Researcher: The target is a response regulatory domain-containing protein from Bacteroidales, perhaps only one domain of it. The binder is an 83-residue minibinder. Here are the two chains.

Target: MVKLLLVEDDANLCYIIRGGLEDMIGGYEVTTAADGEEGLKIWKEQHPDVIVSDIEMPVMDGYEMVKRIRELDGDIPILFTSGRVSPKDVVKGYELGVNNYIKKPFLAEELDAHIGALLKLKQGVSAKNESETYRIGESYVFDAAHAILRYLVSGVEKTLTEREAGLLKMLCVKMGEVVKREVILSTFWEKEDDYFASRSLDVFVTRLRKLLIEDEKVQIKTLKGVGISLVCLP

Starting binder: MRRVRRALERYVDLAERVLREGDEREYRDLRVQLAAQIAYGMRRLGLRARGVTYRSIERIARNGELSLEALRSFVREVRRLLR

Computed backbone of the complex, before any changes:
């Protein structure tokens, strides 16, 4: 049973989405909130497995809600739904820690597939967590199983999102080699529109570069039209 | 099965209300989402409308606007099939 928090100010859309997940797909327990403030209260009280939220809502919008959630919980899967998605909106959402977007209109089957992919990725990381530690250059140790990147000079640890950790792990496994862009997109963004997936990858690459900024010898190189590599300079 | 049918009937009820109260501007996105959900429910129950409207509605719902007339025709057909 997947506990889903649905944050949507249109009561008719809530009715449609909840009925689709609970009654047509099955395996969901949906709690609804009409705005981000109510969403935060329910999130704190009920600890859902996943959040699906609209962006534009009264009282508190989706961006502010996600910002506040991410201050306390870096791991919960969050999906935005939107009728219109500009490139700036996609970048902003991913910078705040949203895991995916889905464009309205969508079928319950499509939403279920997106949720399943995010939950499966989380389960896969947990199932293999005990022996997946990677050295990145001389300065970093990446614990992929717990999504923790440690800078050895200061001892500072940073917790990565599941997608950040997954992407960094893939680059670590192929250290010094180019990982093709289509492999990355099919692995982490399989269910998304090509346009949104491409924008999302660029955001995550930028975020990984910031996480690795303390050691100039550790670089993520982009080969336009081909792929991405993690390299450690001598 | 019973849950899918009951949900589909509720969607049809909502669609009929939207058609009675319809302001084309205000309900545009709702019409598309609702048609898509009805089409999915029909597919789950193995029901087929006369003609070939299911796949057309799904495509229109995903990629375009759905007029009130198109929704009305589709809902009328679905209601007949559910009786």
């Amino acid at each position: 049973m997947v506990k889903l928090l649905l944050v949507e100010d249109d009561a008719n859309l809530c009715y449609i989405i909840r009925g689709g997940l609970e009654d047509m797909i099955g395996g969901y327990e949906v709690t609804t909130a009409a705005d981000g403030e109510e969403g935060l209260k329910i999130w704190k009280e009920q600890h859902p497995d996943v959040i699906v939220s609209d962006i534009e809502m009264p009282v508190m919008d989706g961006y502010e809600m996600v910002k506040r959630i991410r201050e306390l919980d870096g791991d919960i899967p969050i999906l935005f739904t939107s009728g219109r998605v500009s490139p700036k909106d996609v970048v902003k959402g991913y910078e705040l820690g949203v895991n995916n977007y889905i464009k309205k209109p969508f079928l319950a089957e499509e939403l279920d597939a997106h949720i399943g992919a995010l939950l499966k990725l989380k389960q896969g990381v947990s199932a293999k967590n005990e022996s997946e530690t990677y050295r990145i250059g001389e300065s970093y140790v990446f614990d992929a199983a717990h999504a923790i990147l440690r800078y050895l000079v200061s001892g500072v640890e940073k917790t990565l999102t599941e997608r950040e950790a997954g992407l960094l792990k893939m680059l670590c496994v192929k250290m010094g080699e180019v990982v093709k862009r289509e492999v990355i997109l099919s692995t982490f963004w399989e269910k998304e529109d090509d346009y949104f997936a491409s924008r999302s990858l660029d955001v995550f690459v930028t975020r990984l570069r910031k996480l690795l900024i303390e050691d100039e010898k550790v670089q993520i190189k982009t080969l336009k039209g081909v792929g991405i590599s993690l390299v450690c300079l001598p | 099965m019973r849950r899918v049918r009951r949900a589909l009937e509720r969607y049809v009820d909502l669609a009929e209300r939207v058609l009675r109260e319809g302001d084309e501007r205000e309900y545009r996105d709702l019409r598309v989402q609702l048609a898509a959900q009805i089409a999915y429910g029909m597919r789950r129950l193995g029901l087929r409308a006369r003609g070939v409207t299911y796949r057309s509605i799904e495509r229109i719902a995903r990629n375009g606007e759905l007029s009130l007339e198109a929704l009305r025709s589709f809902v009328r057909e679905v209601r007949r099939l559910l009786r």

How does the starting design sit?

Modeller: Three of its helices reach the target. Binder helix 1 lies along the target's N12 to D23 stretch and M24: V4 and A7 pack on M24, Y11 on I16 and M24, and L14 on N12 and I16, while R10 pairs with D23. Helix 2 covers more ground. L30 packs on N12, L13 and I16, Q33 reaches P105 and F106, Y40 covers M24, I25 and E109, and R43 pairs with E109. From helix 3, R62 pairs with E110. Keep in mind that the structures and the outcomes are both computed, from a model's own judgement of the interface; nothing here is measured.

Researcher: This design is the reference, then. The first variant carries L14A, Y40I and R44K. L14 packs on the target's N12 and I16, Y40 on M24, I25 and E109, and R44 hydrogen-bonds to the backbone of M24. Is complex formation favoured or disfavoured?

Modeller: Disfavoured, by prediction, so the reference stays. The model gives no pose firm enough to read new contacts from. A likely reason is lost packing, since A14 is much smaller than leucine and I40 has no aromatic ring, but the three mutations can't be separated.

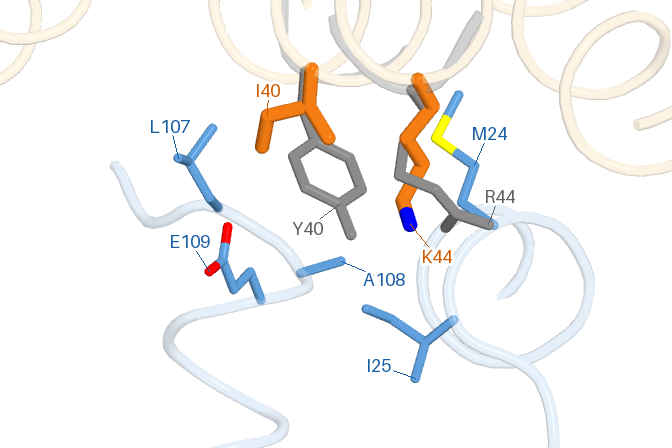
Y40I and R44K laid onto the earlier design's pose, with old side chains gray, new ones orange and the target's M24, I25, L107, A108 and E109 blue. These views use one predicted model apiece and draw its polar contacts as dashes; the description keeps to bonds found in a majority of the models.

Researcher: Next, V4L with R62V. V4 packs on the target's M24, and R62 forms a salt bridge with E110. Would the complex be more or less stable?

Modeller: Less stable, the model predicts, and neither mutation is kept. L4 still packs on M24, but V62 has no steady contact, and L14 loses its packing on N12. An uncharged valine can't pair with E110, which is probably part of the cost.

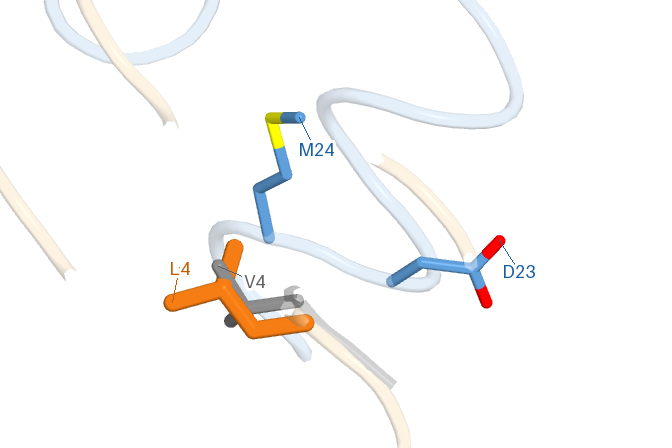
V4L in the binder, near the target's D23 and M24.

Researcher: Now R3Y and L14M. R3 only grazes the target's D23, while L14 packs on N12 and I16. Does this variant hold on as well as before?

Modeller: No, it is predicted to hold on less well, and the reference is unchanged. Y3 still only grazes D23. M14 keeps I16 but trades N12 for Y15, and the binder's R10 no longer packs on Y15. These shifts are small, and the contacts don't clearly explain the result.

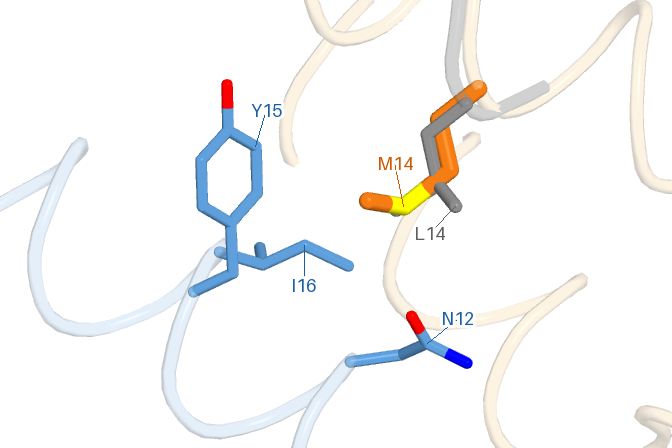
L14M in the binder, near the target's N12, Y15 and I16.

Researcher: What about L30F with Q33R? L30 packs on N12, L13 and I16 of the target. Q33 packs on L13 and P105 and hydrogen-bonds to the backbone of F106.

Modeller: Complex formation is predicted to be disfavoured, so both are dropped. The pose is too uncertain to say where F30 and R33 settle. Perhaps the bulkier ring at 30, the added charge at 33, or both fit poorly.

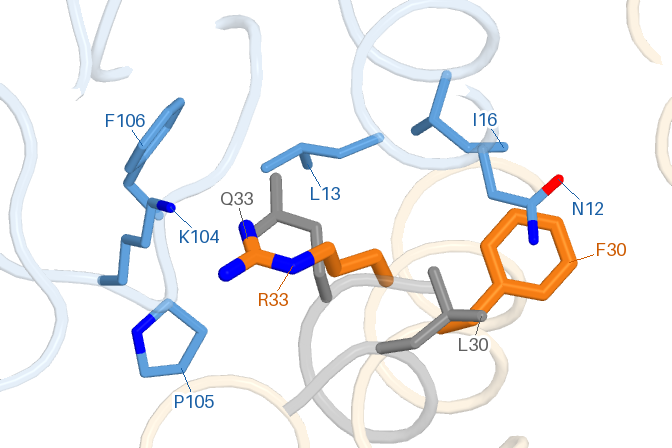
L30F and Q33R in the binder, near the target's N12, L13, I16, K104, P105 and F106.

Researcher: Four at once: R10Y, L34I, Q37Y and A61Y. R10 hydrogen-bonds to and packs on the target's Y15 and pairs with D23. L34 packs on I16, Q37 packs on I16 and hydrogen-bonds to the backbone of A108, and A61 just brushes P105. More stable or less?

Modeller: Less stable, by prediction, and the reference stands. Again there is no trustworthy pose for the new side chains. Tyrosine at 10 lacks the positive charge that pairs with D23, a plausible loss, though any of the four could contribute.

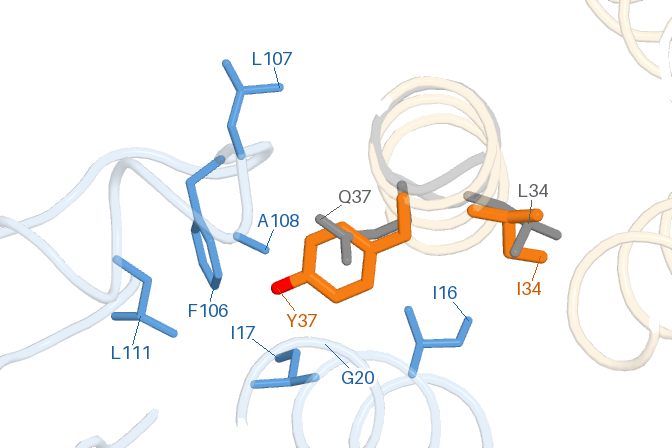
L34I and Q37Y in the binder, near the target's I16, I17, G20, F106, L107, A108 and L111.

Researcher: Then A36M and V52I. A36 makes only slight contact with the target's L107, and V52, in a loop, has no steady contact. Does this variant hold on as well?

Modeller: Yes, and better, according to the prediction. It becomes the new reference, with both mutations carried forward. M36 now packs on P105, F106 and L107, while I52 still touches nothing steadily. Q37 gains packing on M24 and R62 a hydrogen bond to the backbone of P105, though R43 loses its salt bridge with E109. The larger nonpolar side chain at 36 is the likeliest source of the gain.

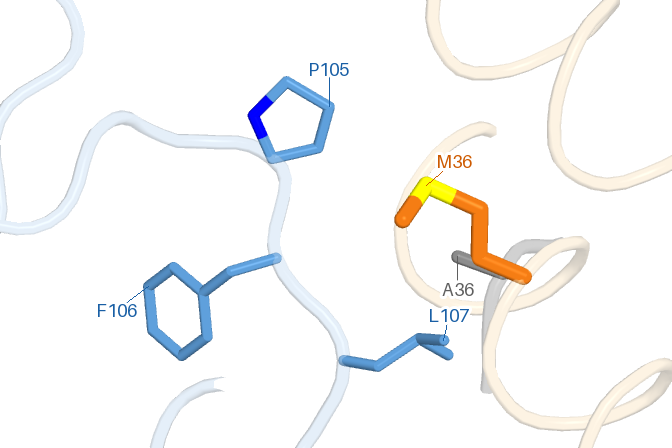
A36M in the binder, near the target's P105, F106 and L107.

Researcher: On that reference, R10W and L30H. R10 still contacts the target's Y15 and pairs with D23, and L30 now packs on N12 alone. Favoured or disfavoured?

Modeller: Strongly disfavoured in the model, so neither is kept. No reliable pose comes back. W10 gives up the charge that faces D23, and H30 is more polar than leucine; either could hurt.

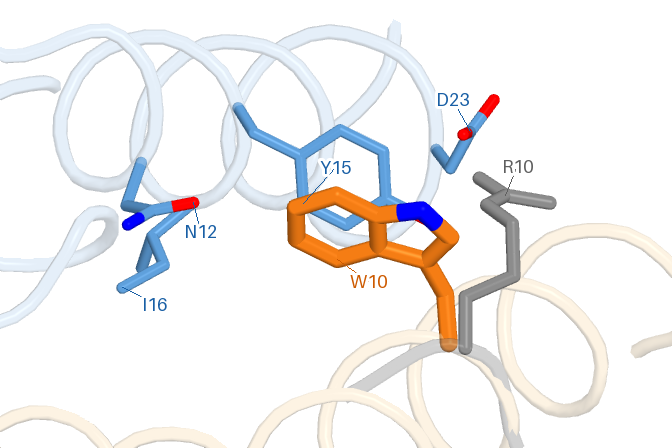
R10W laid onto the earlier design's pose, near the target's N12, Y15, I16 and D23.

Researcher: R10 again, this time as R10L, together with R43E. R43 currently only skims the target's L107 and E109. Is the complex more stable or less?

Modeller: Much less stable, by prediction, and the reference holds. The new contacts can't be read with confidence. Charge offers a simple reading: L10 can't pair with D23, and E43 places a negative charge near the negative E109.

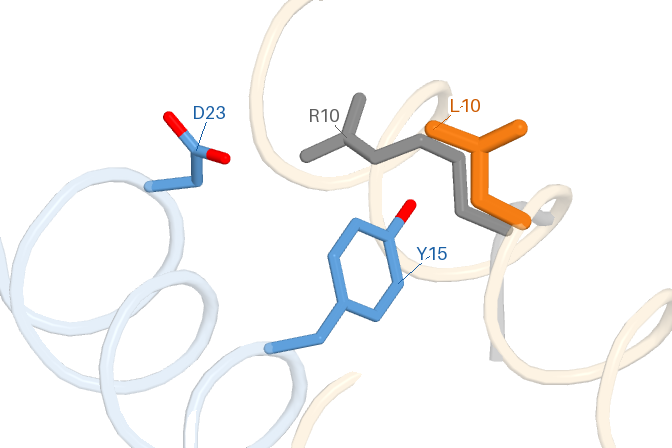
R10L in the binder, near the target's Y15 and D23.

Researcher: Y11F and L30V come next. Y11 packs on the target's Y15, I16, G19 and M24 and hydrogen-bonds to the backbone of I16 and G20. L30 packs on N12. Does the variant hold on as well as the reference?

Modeller: It is predicted to hold on better, so F11 and V30 go into the new reference. F11 keeps all of the packing and gives up both hydrogen bonds. V30 packs on N12 and L13, Q33 gains packing on I16, and R3 loses its packing on D23. Possibly the aromatic packing at 11 counts for more than the hydroxyl, but L30V came along too.

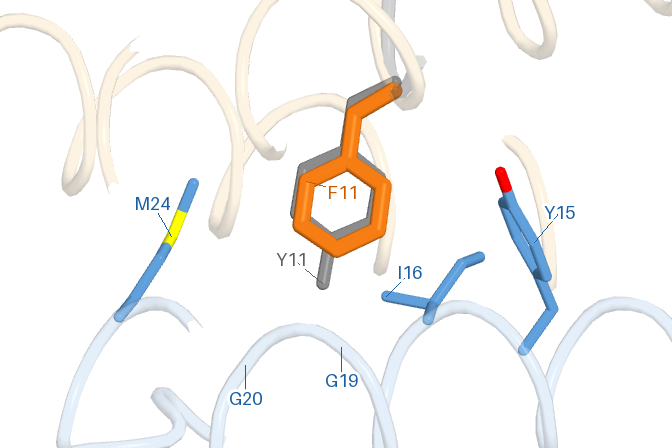
Y11F in the binder, near the target's Y15, I16, G19, G20 and M24.

Researcher: Now R3M, Q33N, M36Q and R62K. R3 pairs with the target's D23 and hydrogen-bonds to the backbone of E22. Q33 packs on L13 and I16 and hydrogen-bonds to the backbone of F106. M36 covers P105, F106 and L107, and R62 pairs with E110 and hydrogen-bonds to the backbone of P105.

Modeller: Complex formation is predicted to be strongly disfavoured, and all four are dropped. The pose is not dependable enough to describe. Q36 is more polar than methionine and M3 has no charge for D23, so both may cost something, with no way to apportion the blame.

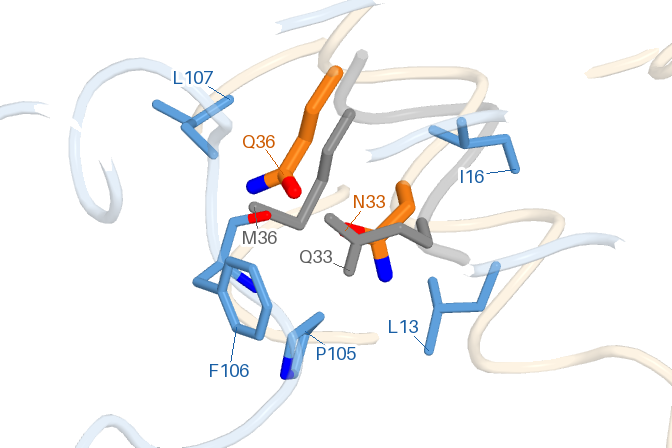
Q33N and M36Q in the binder, near the target's L13, I16, P105, F106 and L107.

Researcher: Next, D29E, V30L and V32E. D29 barely meets the target's L13, V30 packs on N12 and L13, and V32 packs on P105. What happens to stability?

Modeller: The complex is predicted to be more stable, and all three mutations join the reference. E29 forms a salt bridge with K104 and packs on it, although it also sits near the like-charged D54. L30 and E32 keep the packing of the residues they replace. Elsewhere there are gains, such as Q33 on F106, and losses, such as R3's hydrogen bond to E22. The new charge pair with K104 is a reasonable explanation, but not an isolated one.

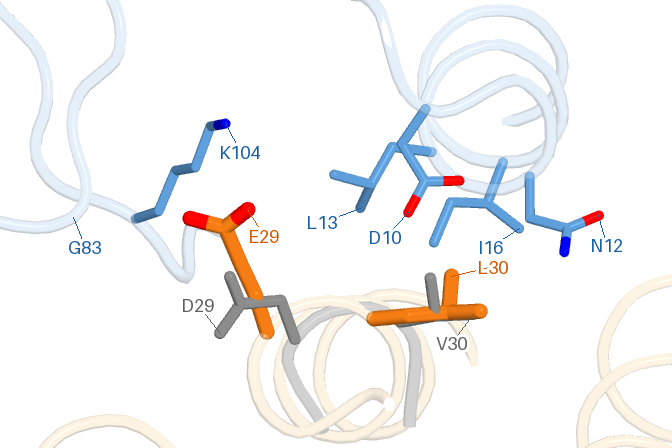
D29E and V30L in the binder, near the target's D10, N12, L13, I16, G83 and K104.

Researcher: F11Y, E29K, Y40M and R43A. F11 packs on the target's Y15, I16, G19 and M24, E29 pairs with K104, Y40 packs on M24, I25, A108 and E109, and R43 pairs with E109. Does it still hold on?

Modeller: Far less well, by prediction, so the reference stays. Y11 regains hydrogen bonds to the backbone of I16 and G20 but loses Y15. K29 only grazes D10 and L13, M40 loses I25, and A43 has no steady contact. R44 does pick up E109. Losing the charge pairs of E29 and R43 probably hurts, though the four mutations are tangled together.

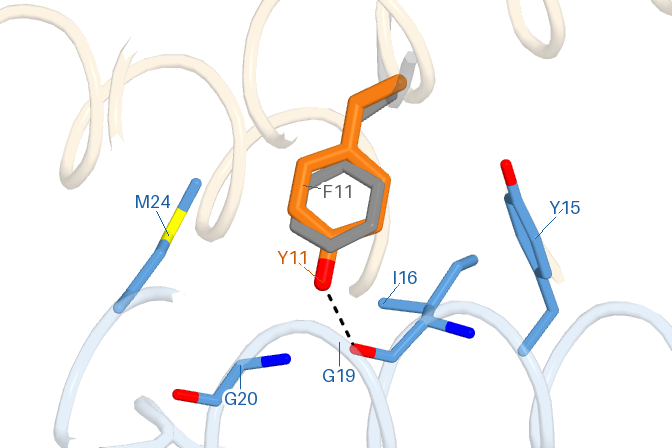
F11Y in the binder, near the target's Y15, I16, G19, G20 and M24.

Researcher: Four positions away from the interface: D23N, M42A, A49P and L71F. None of the old residues has a steady contact with the target. Favoured or disfavoured?

Modeller: Favoured, the model predicts, and all four enter the new reference. None of the new residues touches the target steadily either, and E29 loses its packing on K104 while keeping the salt bridge. The contacts don't explain the improvement.

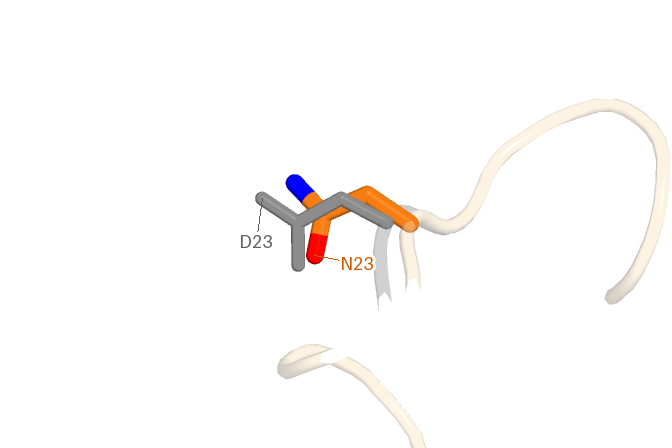
D23N in the binder, with no target residue close enough to be drawn.

Researcher: R10I, M36G, R43A and R62P, then. R10 pairs with the target's D23 and hydrogen-bonds to Y15, M36 packs on P105, F106 and L107, and R43 and R62 pair with E109 and E110.

Modeller: With these in place the complex is predicted to be much less stable, and the reference is unchanged. I10 packs on Y15, G36 hardly meets L107, A43 has no steady contact, and P62 just brushes K104 and P105. R3 does gain a salt bridge with D23. Three arginine charge pairs and most of the packing at 36 vanish together, which plausibly accounts for the size of the drop.

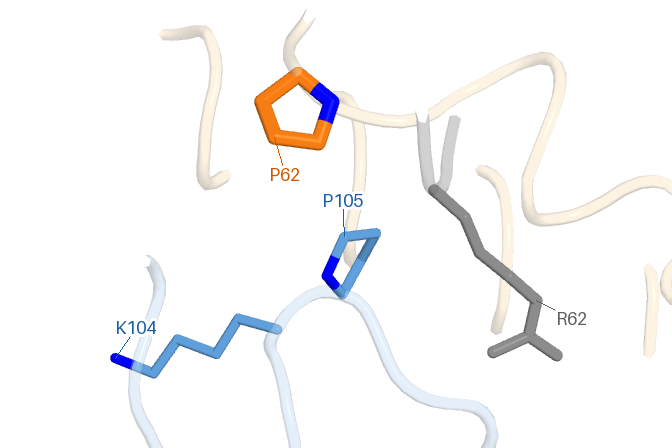
R62P in the binder, with the old binder laid onto the new pose, near the target's K104 and P105.

Researcher: L30M and R62T. L30 packs on the target's N12 and L13, and R62 pairs with E110. Does the variant hold on as well as the reference?

Modeller: Less well, by prediction, so neither is kept. M30 packs on N12 and I16 instead, and T62 only skims K103 and P105. R3 gains a salt bridge with D23, but Q33 loses I16. Threonine can't replace the charge pair with E110, a likely part of the loss.

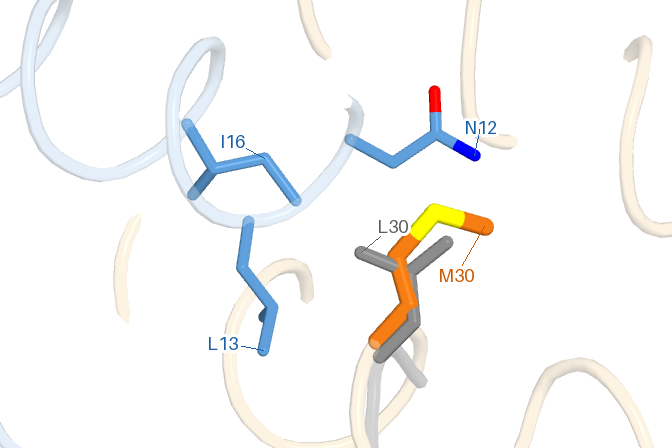
L30M in the binder, near the target's N12, L13 and I16.

Researcher: What of L14A, E29R and R62E? L14 packs on the target's N12 and Y15, E29 packs on L13 and pairs with K104, and R62 pairs with E110.

Modeller: Complex formation is predicted to be strongly disfavoured, and the reference stays. A14 has no steady contact, and R29 merely grazes L13. E62 makes a hydrogen bond to K103 through its own backbone, but its side chain sits near E110. Both charge swaps put like charges near each other, a probable penalty on top of the smaller residue at 14.

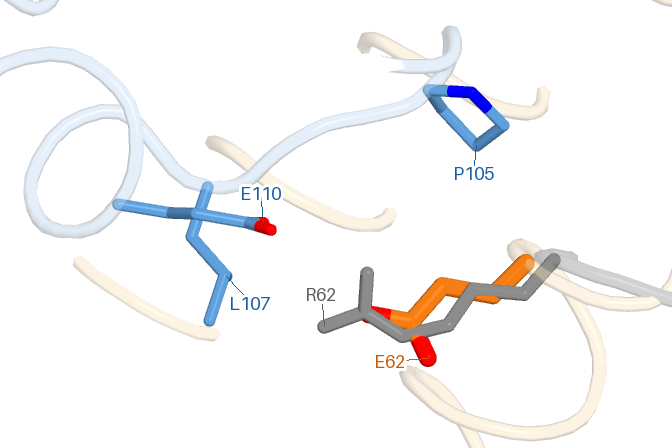
R62E in the binder, near the target's P105, L107 and E110.

Researcher: And R43T with R62Y? R43 pairs with the target's E109, and R62 with E110. More stable or less?

Modeller: Less stable, by prediction, and both are dropped. T43 has no steady contact. Y62 packs on K103 and hydrogen-bonds to it through its own backbone, and E29 regains packing on K104. Those gains don't appear to make up for two lost salt bridges.

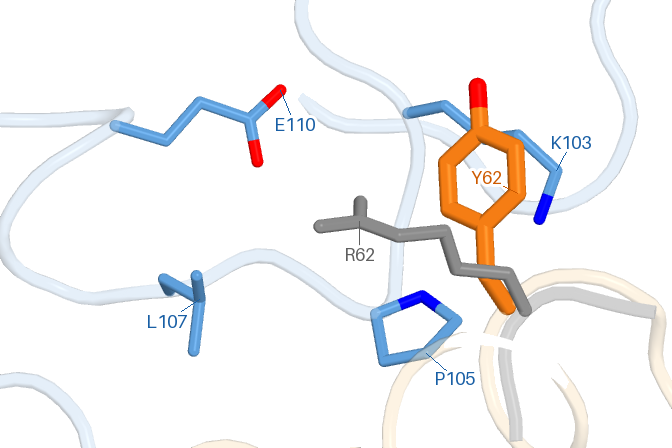
R62Y in the binder, near the target's K103, P105, L107 and E110.

Researcher: Which design is the overall best?

Modeller: The reference that came out of D23N, M42A, A49P and L71F. It also carries A36M, V52I, Y11F, D29E and V32E, with leucine back at 30. It is predicted to bind far better than the start, and its modelled interface is confident.

Final binder: MRRVRRALERFVDLAERVLREGNEREYRELREQLAMQIAYGARRLGLRPRGITYRSIERIARNGELSLEAFRSFVREVRRLLR

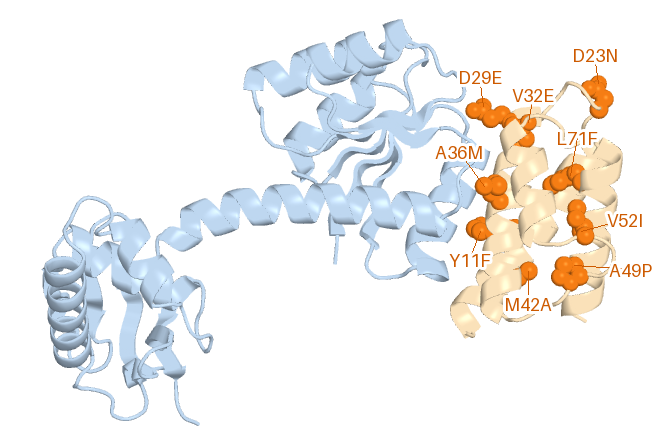
The whole final complex, with the target pale blue, the binder pale orange and the side chains that differ from the start as orange spheres.

Researcher: So what does this target want from a binder?

Modeller: The predictions favor a nonpolar core ringed by matched charges. On helix 1, position 11 wants an aromatic ring against Y15, I16, G19 and M24, with phenylalanine in the best design. Leucine at 14 sits in that design too, and the variants with alanine or methionine there all fare worse. At 30, leucine or valine suits N12 and L13, while phenylalanine, histidine and methionine appear only in losing variants. Methionine at 36, against P105, F106 and L107, has the clearest support, because its only companion mutation touches nothing; glutamine and glycine there both come in variants that do far worse. Tyrosine at 40 and glutamine at 33 are also best left alone on this evidence.

For charge, the model favors arginine at 10 facing D23, at 43 facing E109 and at 62 facing E110, and glutamate at 29 facing K104. Every replacement tried at those three arginines falls in a losing variant, even lysine at 62, and so do lysine and arginine at 29. Avoid reversing these charges or trimming the nonpolar contacts. The doubt is that nearly all these mutations came in groups, so each position's own share is uncertain, and the gain from the four mutations away from the interface remains unexplained.